Target, a pentatricopeptide repeat-containing protein from fabids (possibly one domain of it): MHRFYVPVDSFSLLFTIKACTQLGSPAVIQHLHGHIVKIGLSYNVYVATSLLHAYVVASFEHACALFDELTERNTVTWNTMISGYSRYGDVETARGVFEEMPLRDIASWSTMIAHSCVRE

Starting binder, a nanobody numbered sequentially along its chain: QVQLQESGGGLVQPGGSLRLSCAASGRSISIYRMSWFRQAPGKEREFVAVAGISGGRTFYADSVQGRFTVSRDDAKNTVYLQMNSLKPEDTAVYYCAIEPPGSRPGSADYWGQGTQVTVSS

The site is a mostly helical surface where hydrophobic patches lie among acidic residues. Binder I31, in CDR1, rests against target F60, E61, C64, Y85 and Y88. Beside it, Y32 hydrogen-bonds to target D90 and T93, and R33 forms a salt bridge with target D68. CDR2 contributes I53 and S54, and CDR3 contributes P101.

All structures and effects here come from a predictive model, and real binding may differ. Each mutant is compared with the parent, the best design up to that point.

S30N+Y32D+G102R is predicted to destabilize the complex severely, and the model cannot place the binder reliably. Binder S30 and G102 only graze the target, but Y32D removes a hydrogen-bonding ring and puts a negative charge near target D90. Repulsion is a plausible cause, although any of the mutations could contribute.

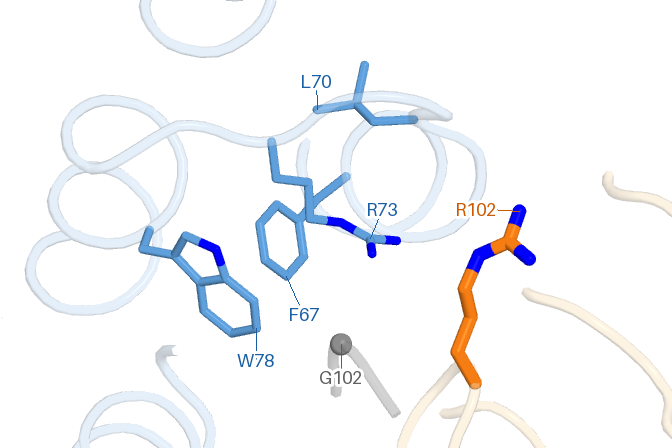
G102R overlaid on the parent's pose near target F67, R73 and W78, with the old side chain gray, the new one orange and target residues blue. Each close-up shows one of several predicted models, with close polar atoms joined by dashes; the text counts only contacts that most of the models share.

R33T is also predicted to destabilize the complex greatly, leaving no dependable pose. Binder R33 lies against target D68 and pairs with its charge. Threonine is short and neutral, so the loss may reflect reach, charge or both.

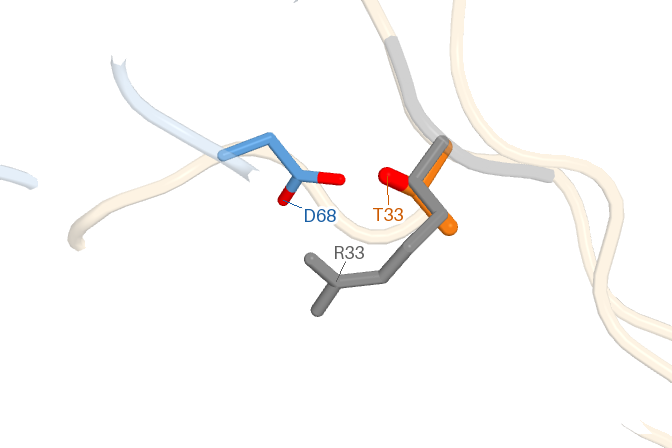
R33T overlaid on the parent's pose beside target D68.

For R27S+S30I+I53V, the prediction is a much less stable complex of uncertain geometry. Binder R27 and S30 sit at the rim, while I53 covers target C64, A65 and D68. Valine is only slightly smaller than isoleucine, and the old contacts do not reveal which mutation is responsible.

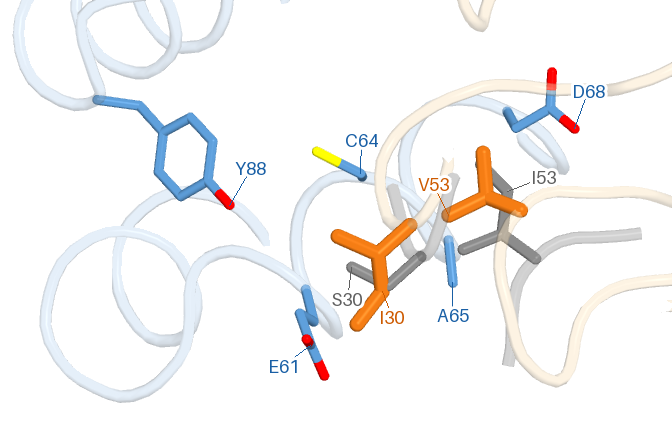
I53V and S30I with target E61, C64, A65, D68 and Y88.

R27K+S30R+G102F is predicted to destabilize the complex sharply, with no settled placement. All three original residues touch the target only lightly. Bulk at binder position 30 or 102 might crowd the interface, but the contacts offer no firm explanation.

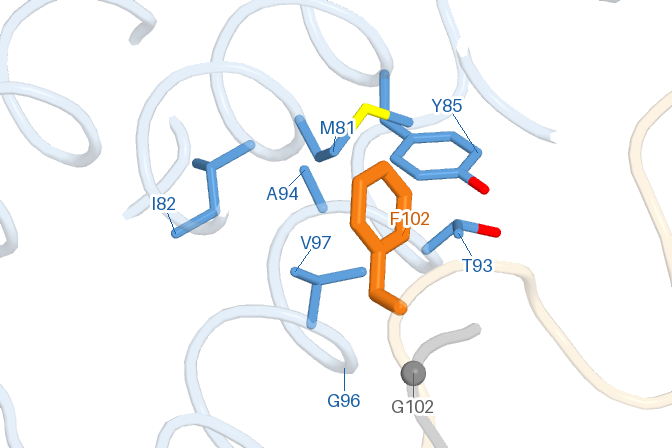
G102F overlaid on the parent's pose near target M81, Y85, T93 and V97.

A large destabilization is likewise predicted for R33L+G56K+R57N, whose pose is unresolved. Binder G56 and R57 merely brush target E69. Leucine cannot reproduce the interaction of R33 with target D68, so suspicion falls on position 33, though the CDR2 mutations are not cleared.

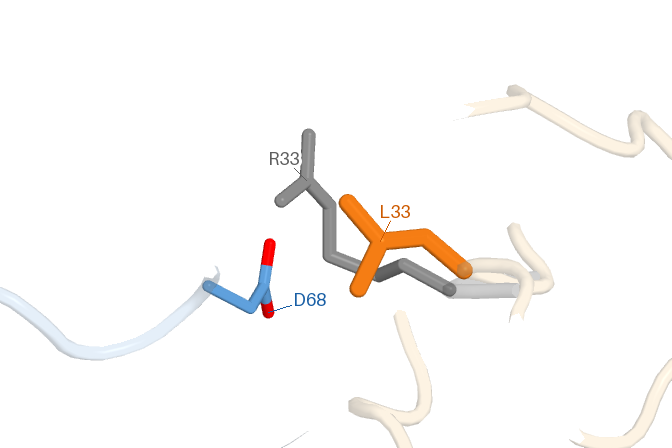
R33L overlaid on the parent's pose beside target D68.

I53A alone is predicted to destabilize the complex strongly, and no reliable pose emerges. Isoleucine covers the small target residues C64 and A65 and reaches D68. A lone methyl group probably leaves too much of this patch uncovered.

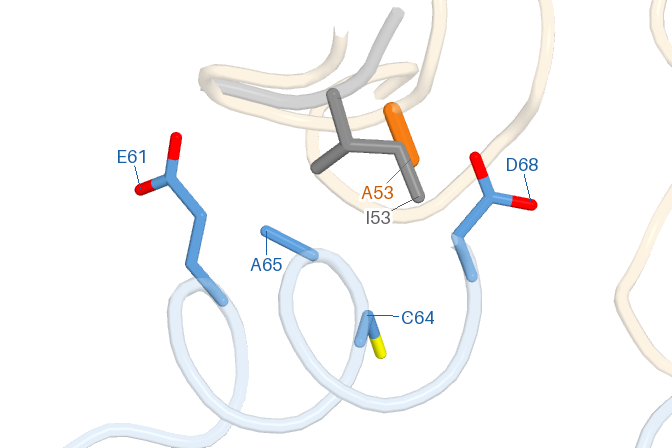
I53A overlaid on the parent's pose with target E61, C64, A65 and D68.

I53Y+G56V+G102P is predicted to leave stability about unchanged, and the parent is retained. The pose shifts. Binder Y53 still lies against target C64 and D68, and adds a backbone hydrogen bond to D68 and a hydrogen bond to Y85. Binder V56 makes no lasting contact, and P102 only skims target E92.

Elsewhere, binder R33 trades its salt bridge with target D68 for one with E100, and binder I31 and R57 gain hydrogen bonds. Binder Y32 loses its bond to target T93, and P101 leaves target Y85. The gains and losses appear to cancel.

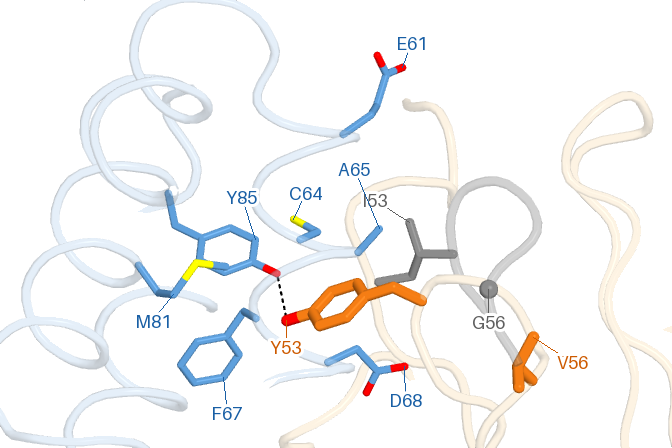
I53Y and G56V with target C64, A65, F67, D68 and Y85.

I53R is predicted to destabilize the complex markedly, leaving the binder without a clear position. A positive charge might seem suited to nearby target D68, but the isoleucine it replaces also covers C64 and A65. That patch seems to prefer an uncharged partner.

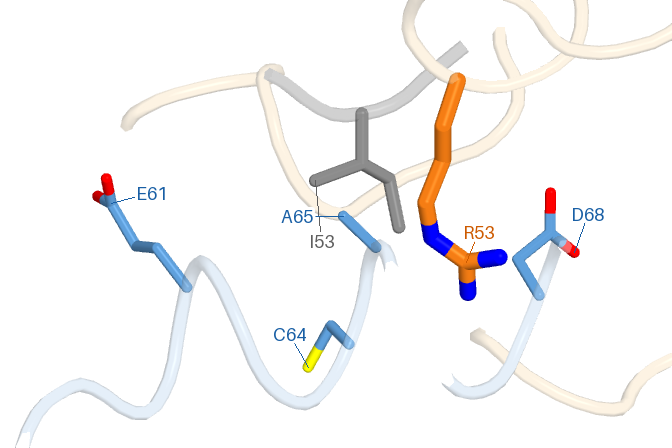
I53R with target E61, C64, A65 and D68.

With S30P+R33F, predicted stability again falls steeply and the pose is undetermined. Phenylalanine gives binder position 33 bulk but no polar group for target D68, while proline restricts the CDR1 backbone. Either could be responsible.

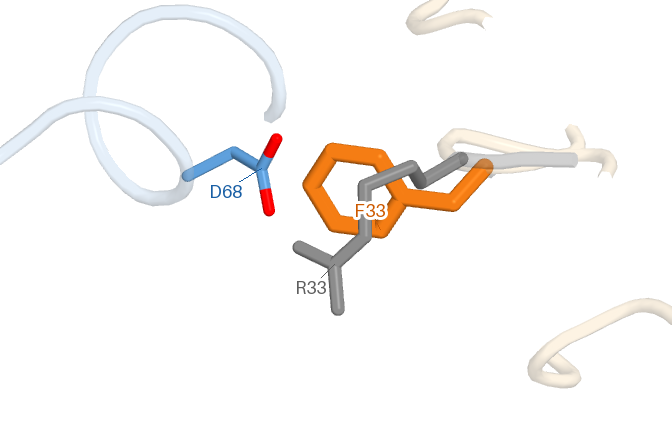
R33F overlaid on the parent's pose beside target D68.

S30P by itself is predicted to destabilize the complex heavily, again without a credible pose, so the previous loss need not come from R33F. Binder S30 has only glancing contact with target E61 and Y88. Proline may instead distort the loop that presents I31 and Y32.

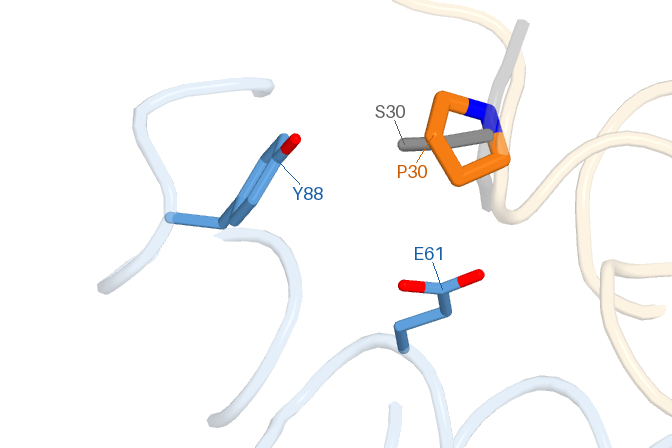
S30P overlaid on the parent's pose near target E61 and Y88.

P101D is predicted to cause a major destabilization, with no trustworthy placement. Binder P101 sits against target Y85, T93 and V97. Aspartate would put a charge on this largely nonpolar patch and remove the ring that stiffens CDR3.

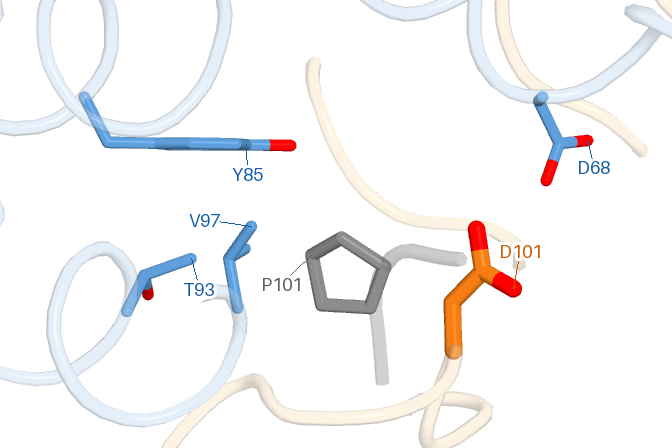
P101D overlaid on the parent's pose with target D68, Y85, T93 and V97.

S54M+R57F+P101K is predicted to destabilize the complex severely, and its pose is also unclear. Methionine lacks the hydroxyl with which binder S54 bonds to target E61, and phenylalanine removes a positive charge near target E69. Lysine may suit position 101 no better than aspartate, but its effect is not isolated.

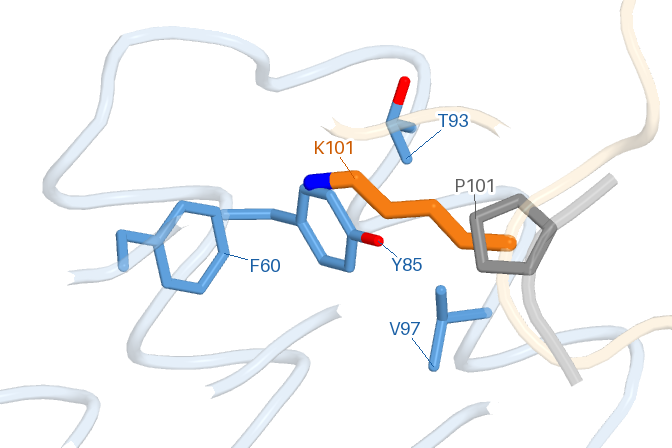
P101K overlaid on the parent's pose with target F60, Y85, T93 and V97.

D109T is predicted to stabilize the complex, and this mutant becomes the parent. Binder D109, in CDR3, has no persistent contact, whereas T109 lies against target E92 and T93 and hydrogen-bonds to T93. Removing a negative charge probably lets the loop approach E92.

CDR1 adjusts as well. Binder R27 meets target D90 and bonds to the backbone of G89, and the backbone of binder I31 bonds to target Y85. Binder Y32 gives up its hydrogen bond to target T93, and P101 no longer rests on that residue.

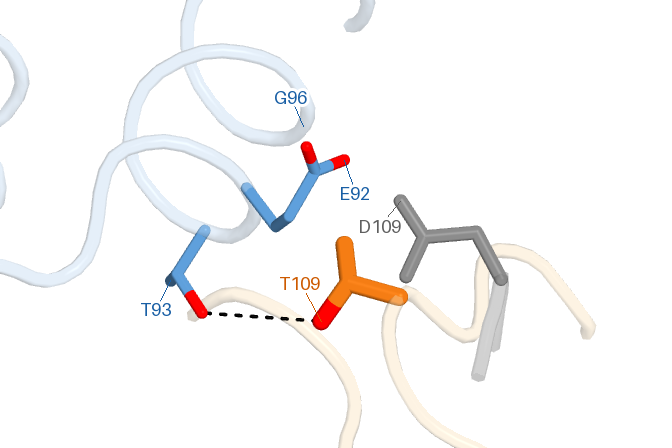
D109T with target E92, T93 and G96, the old binder overlaid on the new pose.

On this new parent, I53A+R104P is predicted to destabilize the complex greatly, and no pose can be assigned. It repeats the truncation over target C64 and A65 and removes a salt bridge between binder R104 and target E100. The earlier result for I53A suggests that alanine could suffice to explain the loss.

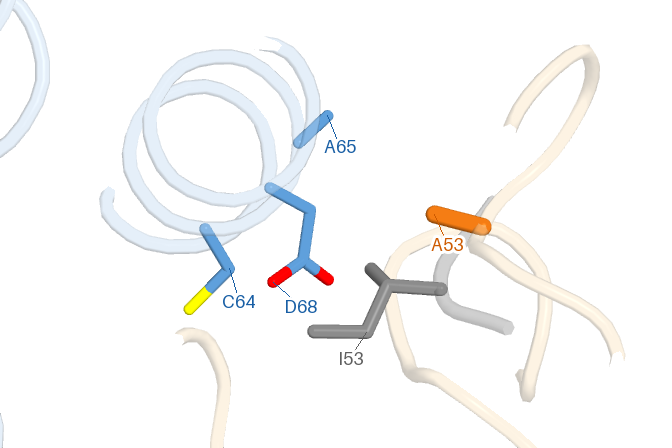
I53A with target C64, A65 and D68.

P100G+P101R is predicted to make the complex far less stable, with no well-defined pose. In the parent, binder P100 contacts target G96 and V97, and P101 contacts target F67, D68 and Y85. Replacing both rings probably loosens CDR3 and sacrifices compact nonpolar packing.

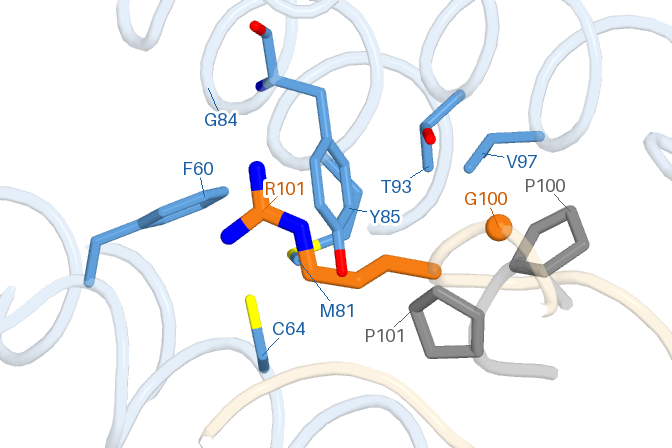
P101R and P100G overlaid on the parent's pose with target F60, C64, Y85, T93 and V97.

I53V+S103V is predicted to stabilize the complex, and both mutations are carried forward. Binder V53 keeps the contacts with target C64, A65 and D68 and adds a backbone hydrogen bond to D68. Binder V103 lies against target E100, as serine did, and binder P100 now reaches target T93.

Valine may cover its patch while letting CDR2 settle closer, though the credit cannot be divided between the mutations. It is at least tolerated here, unlike alanine in the earlier parents.

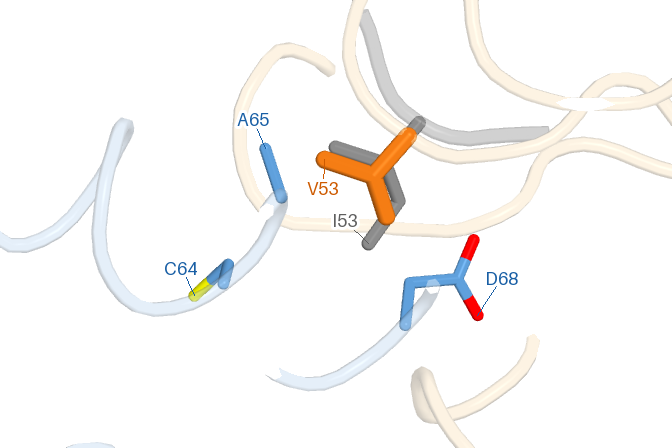
I53V with target C64, A65 and D68.

G56A+E99G+S107R is predicted to stabilize the complex further and becomes the parent. Binder S107 hydrogen-bonds to target E100, whereas the longer, positive R107 forms salt bridges with target E99 and E100. Binder A56 and G99 make no lasting contact, though losing the binder's own E99 may ease the approach to an acidic surface. The salt bridges are a likely source of the gain, but no mutant tests them alone.

Binder R27, R57 and P100 gain packing against target Y88, E69 and Y85, respectively, while Y32 loses packing on target D90 and P100 on target G96. Binder R33 still touches target D68 but loses its salt bridge, so that charge pair appears dispensable here.

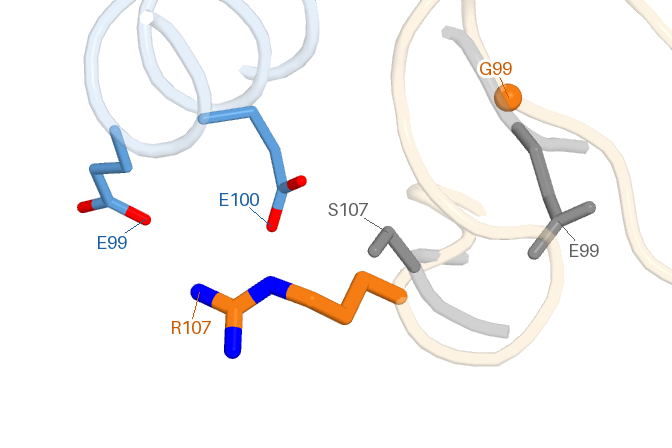
S107R and E99G on the binder, with the target's E99 and E100.

S30H+Y32L+T109N is predicted to destabilize the complex substantially, and the parent stands. Binder H30 keeps its contact with target E61 and adds packing and a hydrogen bond to Y88. However, L32 retains only target T93, losing the tyrosine's contact with Y85 and its bond to D90. Binder N109 merely grazes target E92 and G96, without threonine's bond to T93.

Binder R33 regains its salt bridge and A56 meets target E69, but R27 loses target Y88 and G89, V53 loses packing on target D68, and binder D74 nears the like-charged target E61. The losses around target D90 and T93 plausibly outweigh the gains.

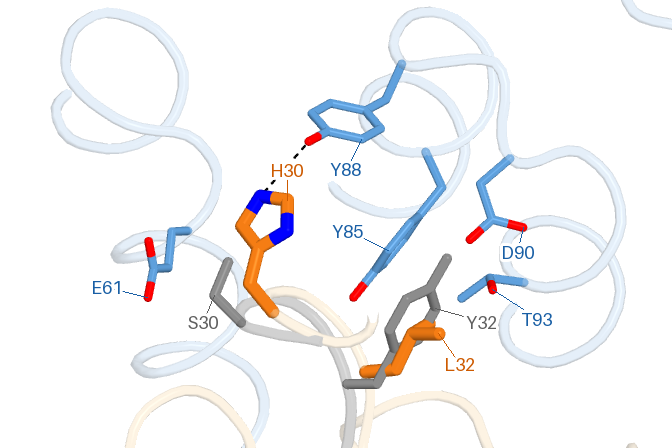
Y32L and S30H with target E61, Y85, Y88, D90 and T93.

The best design is I53V+G56A+E99G+S103V+S107R+D109T. It is predicted to form a much more stable complex than the starting binder, with moderate confidence in the modelled interface.

Its sequence: QVQLQESGGGLVQPGGSLRLSCAASGRSISIYRMSWFRQAPGKEREFVAVAGVSGARTFYADSVQGRFTVSRDDAKNTVYLQMNSLKPEDTAVYYCAIGPPGVRPGRATYWGQGTQVTVSS

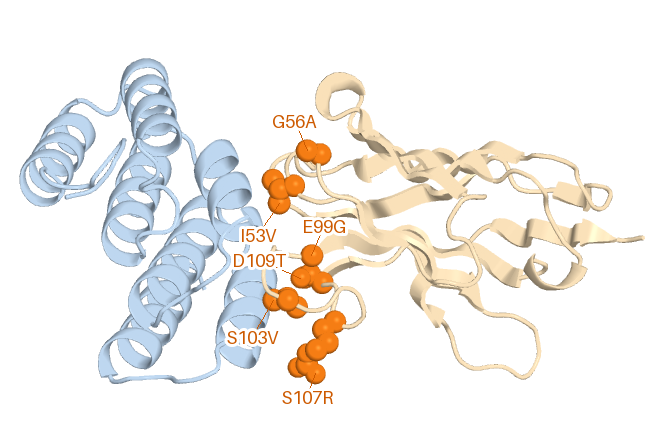
The final complex, with the target pale blue, the binder pale orange and side chains that differ from the start as orange spheres.

The predictions favor a nonpolar center: binder I31 against target F60, C64, Y85 and Y88, a medium-sized hydrophobic residue at 53 over target C64 and A65, and prolines at 100 and 101 spanning the surface from target F67 to V97. Around it, they favor tyrosine at binder position 32 for target D90, threonine at 109 for target T93, arginine at 33 against target D68, and arginine at 107 for target E99 and E100.

They disfavor proline at binder position 30, threonine at 33, alanine or arginine at 53, and aspartate at 101 or 109. On this acidic target, positive charge appears useful where it reaches exposed carboxylates without displacing the nonpolar packing.